Designing a minibinder against a PadR family regulator

A tyrosine on one of the target's helices was the most distinctive residue of this site, offering both an aromatic ring to pack against and a hydroxyl for hydrogen bonding. The site also held hydrophobic valines and a positively charged loop. The target was a PadR family transcriptional regulator from Methylococcaceae. All structures and binding effects described here were model predictions, and experiments might show otherwise.

Target sequence: MTKPTQQKLVTLGDLEKFILLAILNNRNYCYGVEIKNNIKERIDKDISVGALYTTLDRLENKGLVKAELGEATEERGGRAKKYFQVTALGQKTLYASLREVAQMQTNSKPIAI

Starting binder, 72 residues: HMTNEEIIEKFYELIMKYYNSDDPKKRKLAKKYLEYYLLLKEESEDDDKKIREEAYEMLLEAYEELQEELEQ

Co-folded model of the target and the binder:
Amino acid sequence: MTKPTQQKLVTLGDLEKFILLAILNNRNYCYGVEIKNNIKERIDKDISVGALYTTLDRLENKGLVKAELGEATEERGGRAKKYFQVTALGQKTLYASLREVAQMQTNSKPIAI
Amino acid sequence: HMTNEEIIEKFYELIMKYYNSDDPKKRKLAKKYLEYYLLLKEESEDDDKKIREEAYEMLLEAYEELQEELEQ
């Protein structure tokens, strides 16, 4: 068994939701730079580098994100670049969280923008 | 203003200054930011110019973040 104790409540913070969405917006396969850029482009938030990677670590520890090594650049002998993907569990968790937000807004009249 | 080469050099020097620190908080920070440095350094060598430039901006940001956290 992978986990003996089931969590009573799955809760995603705002930054966790933004990062999961940013990865999905980038074909579910992207660098950390692309995550940060997507969040800046979509909602004009400039998240710190530490917050980005600390939150990615938390998401990975929860099994919601996985990191993969891409192919190394052969000409430099350098390390392969690390790519991030949202797992199947991560997608289910994200969509459940987004549905909760939507249900809180259901039957509210829109505010003119 | 710092060149990209100076950013790489200064950030690594700062990390290594505290990597084996007797202060467990500073040692933990240095090890955490070494991981960020290594990831971003690989992205700074990407074939795409936009990725490289943004990676260097993030390297500078991470360097400044580490400096700030070490002062707390």

The binder met the target with its second and third helices and the loop between them. Helix 2 faced target Y53, Y31 and the loop around R79, while helix 3 ran past target V33, K36 and V49. Each mutant was made from and compared with the parent sequence, meaning the best design up to that point.

1. The first mutant was E42D+E61Y. Binder E42, in helix 2, had rested against target R79, and E61, in helix 3, had formed a salt bridge with target K36 while lying near the like charge of target D46. The modelled interface deteriorated, and the starting design remained the parent sequence. D42 only grazed target A80, and Y61 only grazed target K36 and V49. The lost salt bridge may have mattered, but the two mutations were not separated.

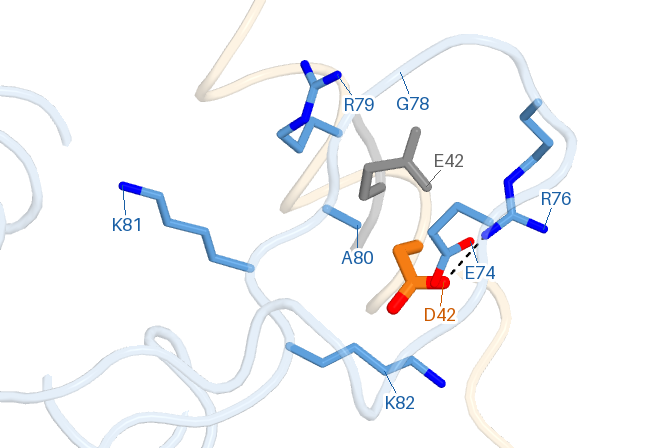
E42D, with the old side chain in gray, the new one in orange, and target residues including R79, A80 and K81 in blue. Throughout, dashed lines are the polar contacts of just the one model drawn; a bond that most other predictions lack is treated as absent in the text.

2. E68A replaced a helix 3 glutamate that had no lasting contact with the target. The score was essentially unchanged, and the mutation was not kept. Alanine made no lasting contact either, which suggested that the position lay outside the interface.

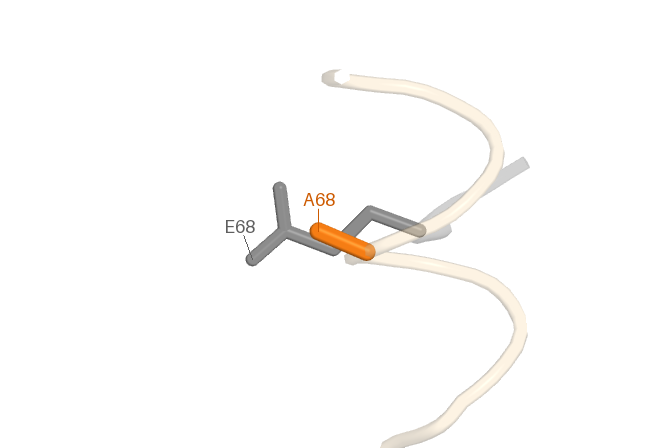
E68A, with no target residue near enough to be drawn.

3. L40Q put a polar amide in place of a helix 2 leucine that lightly touched target V33, V49 and Y53. The mutant was far inferior by the score and could not be placed reliably on the target. Despite its light contacts, the leucine may have sealed a hydrophobic patch or supported the binder's own fold.

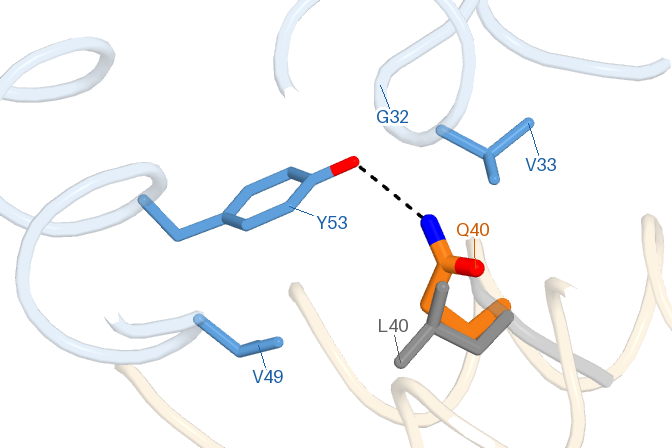
L40Q beside target V33, V49 and Y53.

4. Y33R+E42Q changed two helix 2 residues: binder Y33, which brushed target G50, and E42, which lay against target R79. The pair was expected to reduce affinity greatly. No dependable binding arrangement emerged, so there were no new contacts to show which mutation was responsible.

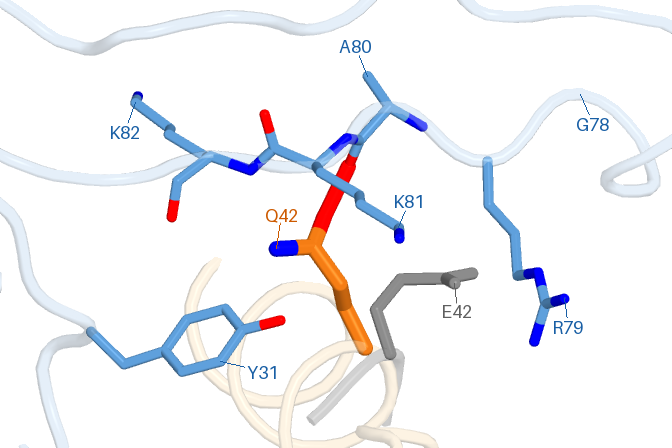
E42Q with target Y31 and the stretch from G78 to K82.

5. M58F introduced an aromatic ring in helix 3, where methionine had nestled among target V33, K36 and V49. The modelled interface deteriorated sharply. Phenylalanine still met target V33 and K36, but reached N37 instead of V49. The flexible methionine probably fitted this surface in a way that a rigid ring could not.

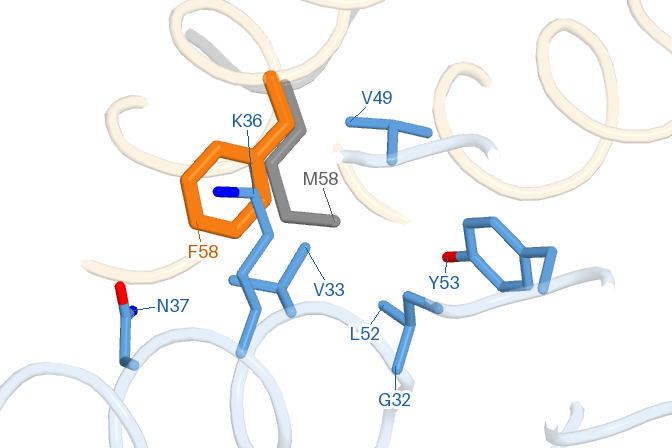
M58F among target V33, K36, N37 and V49.

6. E61W exchanged the helix 3 glutamate that paired with target K36 for tryptophan. By the score, this mutant was inferior. The indole made only glancing contact with target D46 and V49. As with tyrosine here in mutant 1, an aromatic ring apparently gained too little packing to replace the salt bridge, even with the repulsion from target D46 removed.

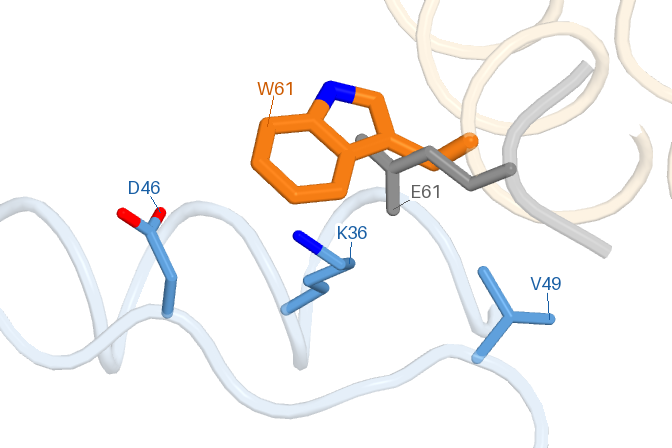
E61W near target K36, D46 and V49.

7. L40R placed a long, charged side chain where binder L40 had skimmed target V33, V49 and Y53. A large reduction in affinity was expected, and the binder's position on the target became uncertain. Together with L40Q, this suggested that polar groups were costly in these hydrophobic surroundings.

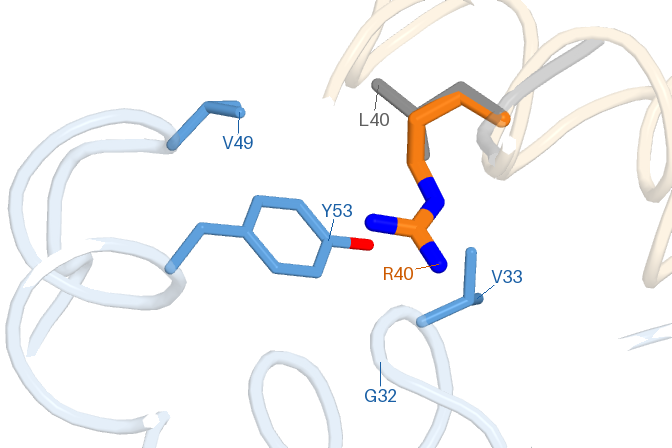
L40R, overlaid on the pose of the parent sequence, with target V33, V49 and Y53.

8. L39D+E43L reversed the order of a hydrophobic and an acidic residue along helix 2. Binder L39 had packed against target Y53 and K82, while E43 had lain against target Y31 and V33 and hydrogen bonded to the V33 backbone. The modelled interface improved, and this mutant became the parent sequence. D39 hydrogen bonded to target Y53, and L43 settled against target Y31, V33 and K81. Elsewhere, binder I51 gained contact with target V33, and binder E54 lost its hydrogen bond to target N37. Leucine plausibly suited the nonpolar patch and aspartate the tyrosine hydroxyl, but neither mutation was tested alone.

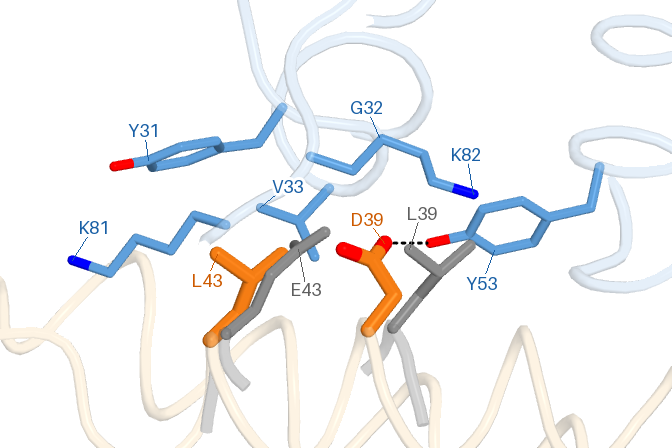
L39D+E43L with target Y31, V33, Y53, K81 and K82.

9. Y36L+D46M altered binder Y36, which leaned on target Y53 from helix 2, and binder D46, a loop residue that packed and formed a salt bridge with target K81. The result was far inferior by the score. L36 contacted target V49 and Y53, and M46 contacted target Y31. Binder E54 regained its hydrogen bond, but the salt bridge was gone, L43 left target K81, and I51 left target V33 and E34. These losses near the binder's loop may have outweighed the new packing, although either mutation could have contributed.

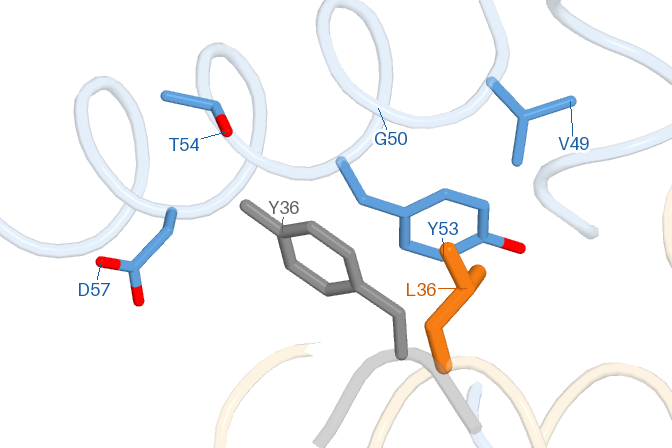
Y36L facing target V49, G50, Y53 and T54.

10. L40Q was tried again, now alongside D39 and L43, with binder L40 still in light contact with target V33, V49 and Y53. The modelled interface deteriorated severely, and no convincing placement was found. The apparent need for a hydrophobic residue here had survived the neighboring changes.

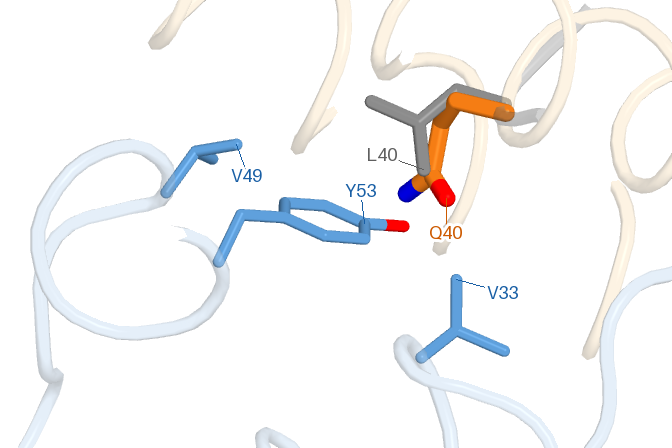
L40Q, superimposed on the pose of the parent sequence, beside target V33, V49 and Y53.

11. E65N shortened and neutralized a helix 3 glutamate that lay against target S48 and V49 and hydrogen bonded to the backbone of V49 and G50. The mutation was expected to reduce affinity substantially, and the complex could no longer be modelled with confidence. The glutamate had probably capped the start of a target helix, where free backbone NH groups favor a negative charge. Asparagine lacked both that charge and the reach.

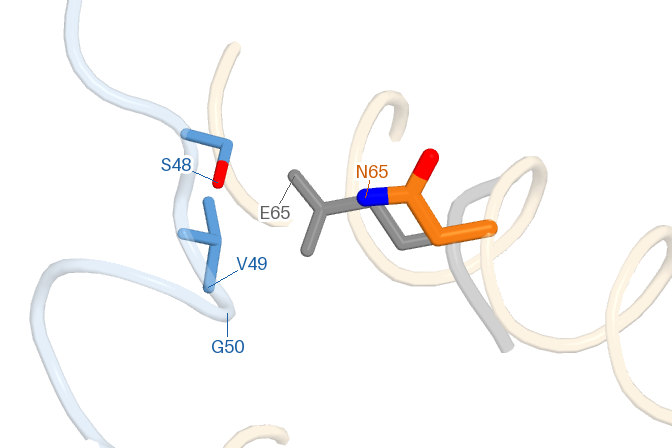
E65N next to target S48, V49 and G50.

12. In M58R, arginine replaced the methionine seated against target V33, K36 and V49. This mutant was far inferior by the score, with no trustworthy binding mode. Arginine was long and flexible too, but would presumably have brought a positive charge against the valines and close to the lysine. With M58F, this implied that both shape and hydrophobicity counted here.

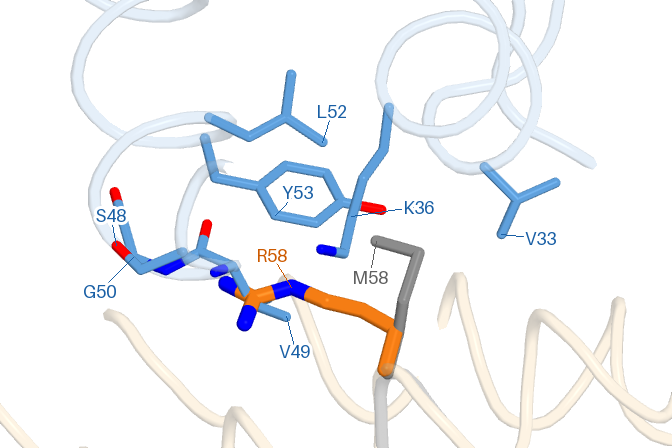
M58R, laid onto the pose of the parent sequence, among target V33, K36, V49 and Y53.

13. E35W+E42Q removed two negative charges from helix 2, where binder E35 had grazed target R79 and E42 had packed against it. The modelled interface deteriorated greatly. W35 lay against target K82, Q42 lay against target K81, and binder E54 recovered its hydrogen bond to target N37. These contacts did not readily explain so large a decline. Both mutants containing E42Q fared badly, but each carried a second mutation.

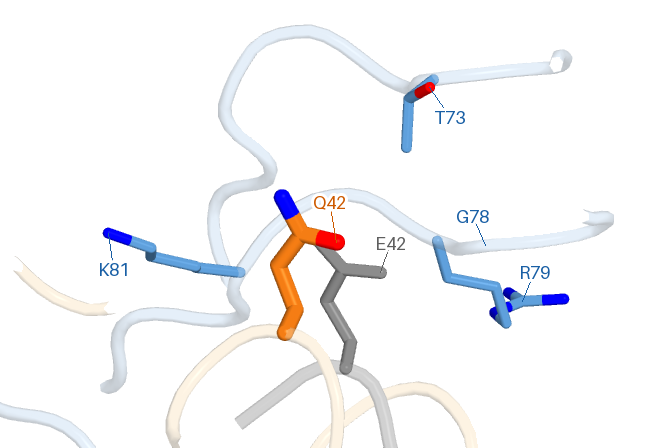
E42Q with target T73, G78, R79 and K81.

14. D46K reversed the charge of the binder loop residue that formed a salt bridge with target K81. Affinity was expected to fall steeply, and the binder had no well-defined position on the target. Repulsion between the two lysines, in place of an attraction, was a likely cause.

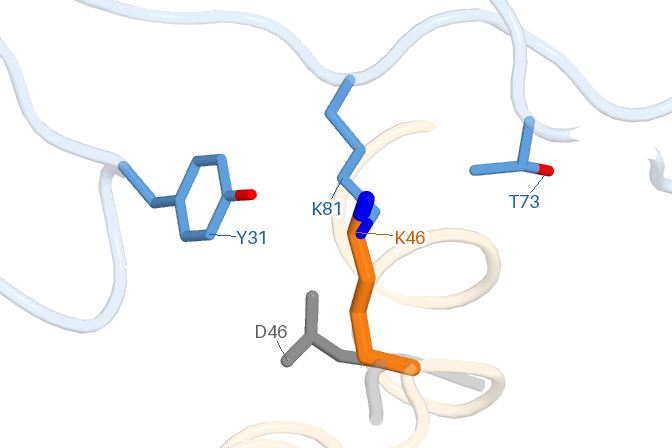
D46K, overlaid on the pose of the parent sequence, near target Y31, T73 and K81.

15. E42A trimmed the helix 2 side chain resting on target R79 to a methyl group. It was expected to enhance affinity, and it joined L39D+E43L in the parent sequence. A42 packed against both R79 and K81 of the target, and binder D39 gained a hydrogen bond to the backbone of target K82. A small, helix-favoring residue may have let the target loop settle closer. The aspartate and glutamine tried earlier, always with another mutation, were both larger and more polar than alanine.

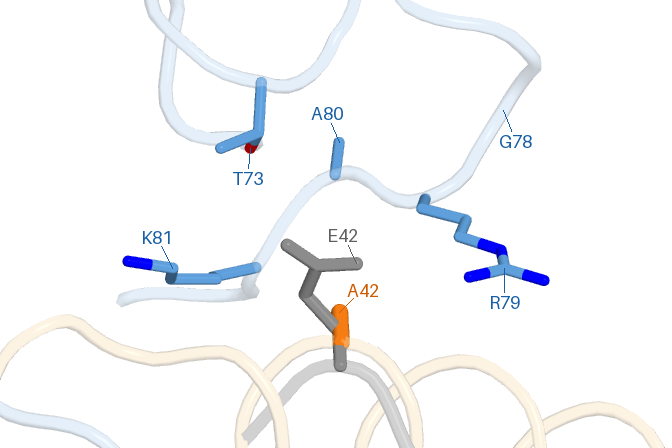
E42A beside target R79, A80 and K81.

16. D46N removed the charge but kept the shape of binder D46, which at this stage hydrogen bonded to target Y31 as well as packing and pairing with target K81. The mutant was inferior by the score. N46 preserved the hydrogen bond and the packing but not the salt bridge, and binder A42 lost contact with target R79 and K81. This pointed to the negative charge itself, consistent with the methionine and lysine mutants at this position.

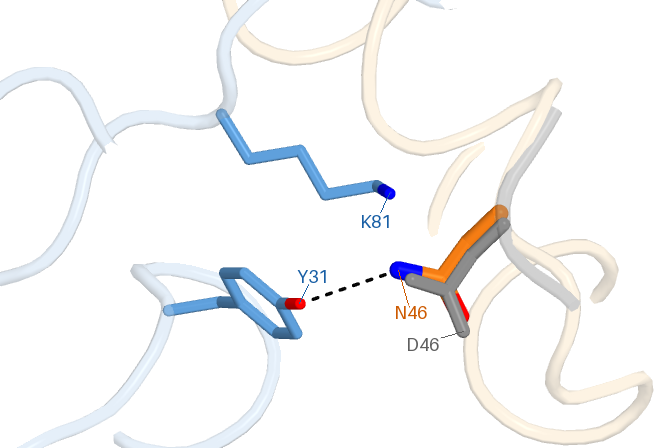
D46N with target Y31 and K81.

17. K32I substituted isoleucine for a helix 2 lysine that just reached target T54. Predicted affinity stayed about the same, and the parent sequence was retained. I32 had no persistent target contact, so the lysine's light touch had probably contributed little.

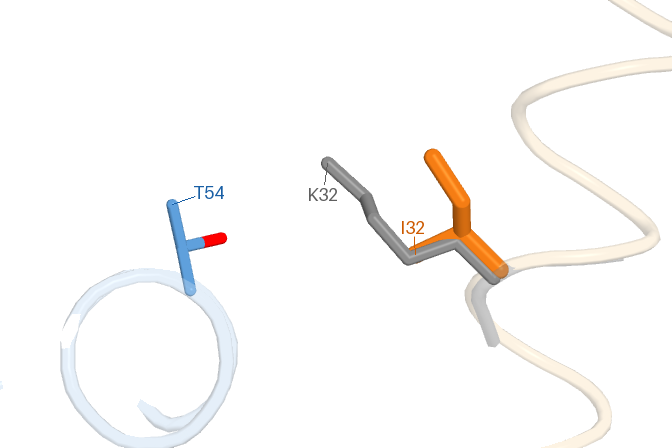
K32I near target T54.

18. E65L put a hydrophobic residue in place of the glutamate that contacted target S48 and V49 and hydrogen bonded to the backbone of V49 and G50. There was a large deterioration in the modelled interface. L65 merely brushed target G50. Binder E61 shifted to target S48 and the V49 backbone, giving up its salt bridge with target K36, and binder A62 lost contact with target V49. As with E65N, the likely cause was the loss of a carboxylate that could reach those backbone groups.

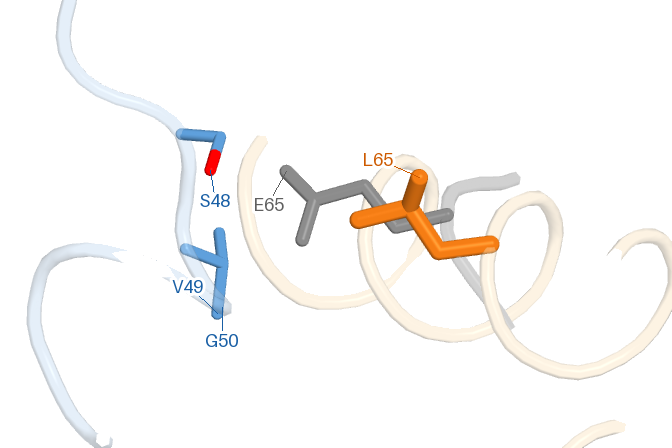
E65L facing target S48, V49 and G50.

The best design overall was mutant 15, which carried L39D+E42A+E43L. It was far superior to the starting design by the score, and its interface was predicted with confidence.

Final sequence: HMTNEEIIEKFYELIMKYYNSDDPKKRKLAKKYLEYYLDLKALSEDDDKKIREEAYEMLLEAYEELQEELEQ

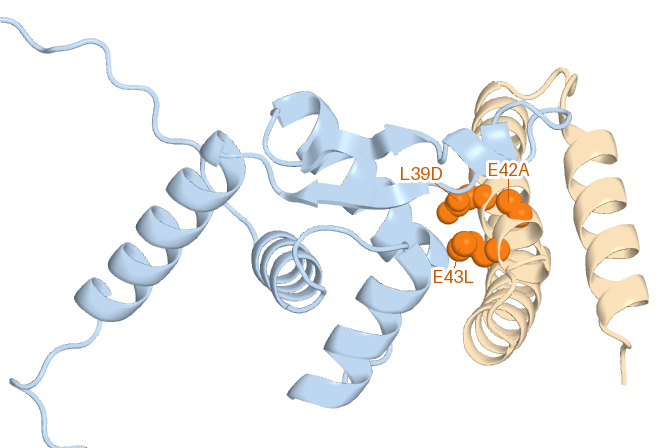
The final complex, with the target in pale blue, the binder in pale orange, and the side chains of L39D+E42A+E43L as orange spheres.

The predictions favored a binder with a hydrophobic center bordered by well-placed acidic residues. In the center, they favored leucine at binder position 40 against target Y53, leucine at 43 against target Y31, V33 and K81, and a flexible methionine at 58 against target V33, K36 and V49. Binder Y36, I51 and A62 extended this packing, and a small alanine at 42 suited the target loop carrying R79 and K81.

At the border, the predictions favored aspartate at binder position 46 for target K81 and Y31, glutamate at 61 for target K36, and glutamate at 65 for the backbone of target V49 and G50. Aspartate at 39 hydrogen bonded to target Y53 and the K82 backbone, although its benefit was never separated from that of L43. Binder positions 32 and 68 tolerated the substitutions tried. The changes to avoid, as modelled, were polar or charged residues at 40, a rigid ring or positive charge at 58, aromatic residues at 61, and loss of the carboxylate at 46 or 65.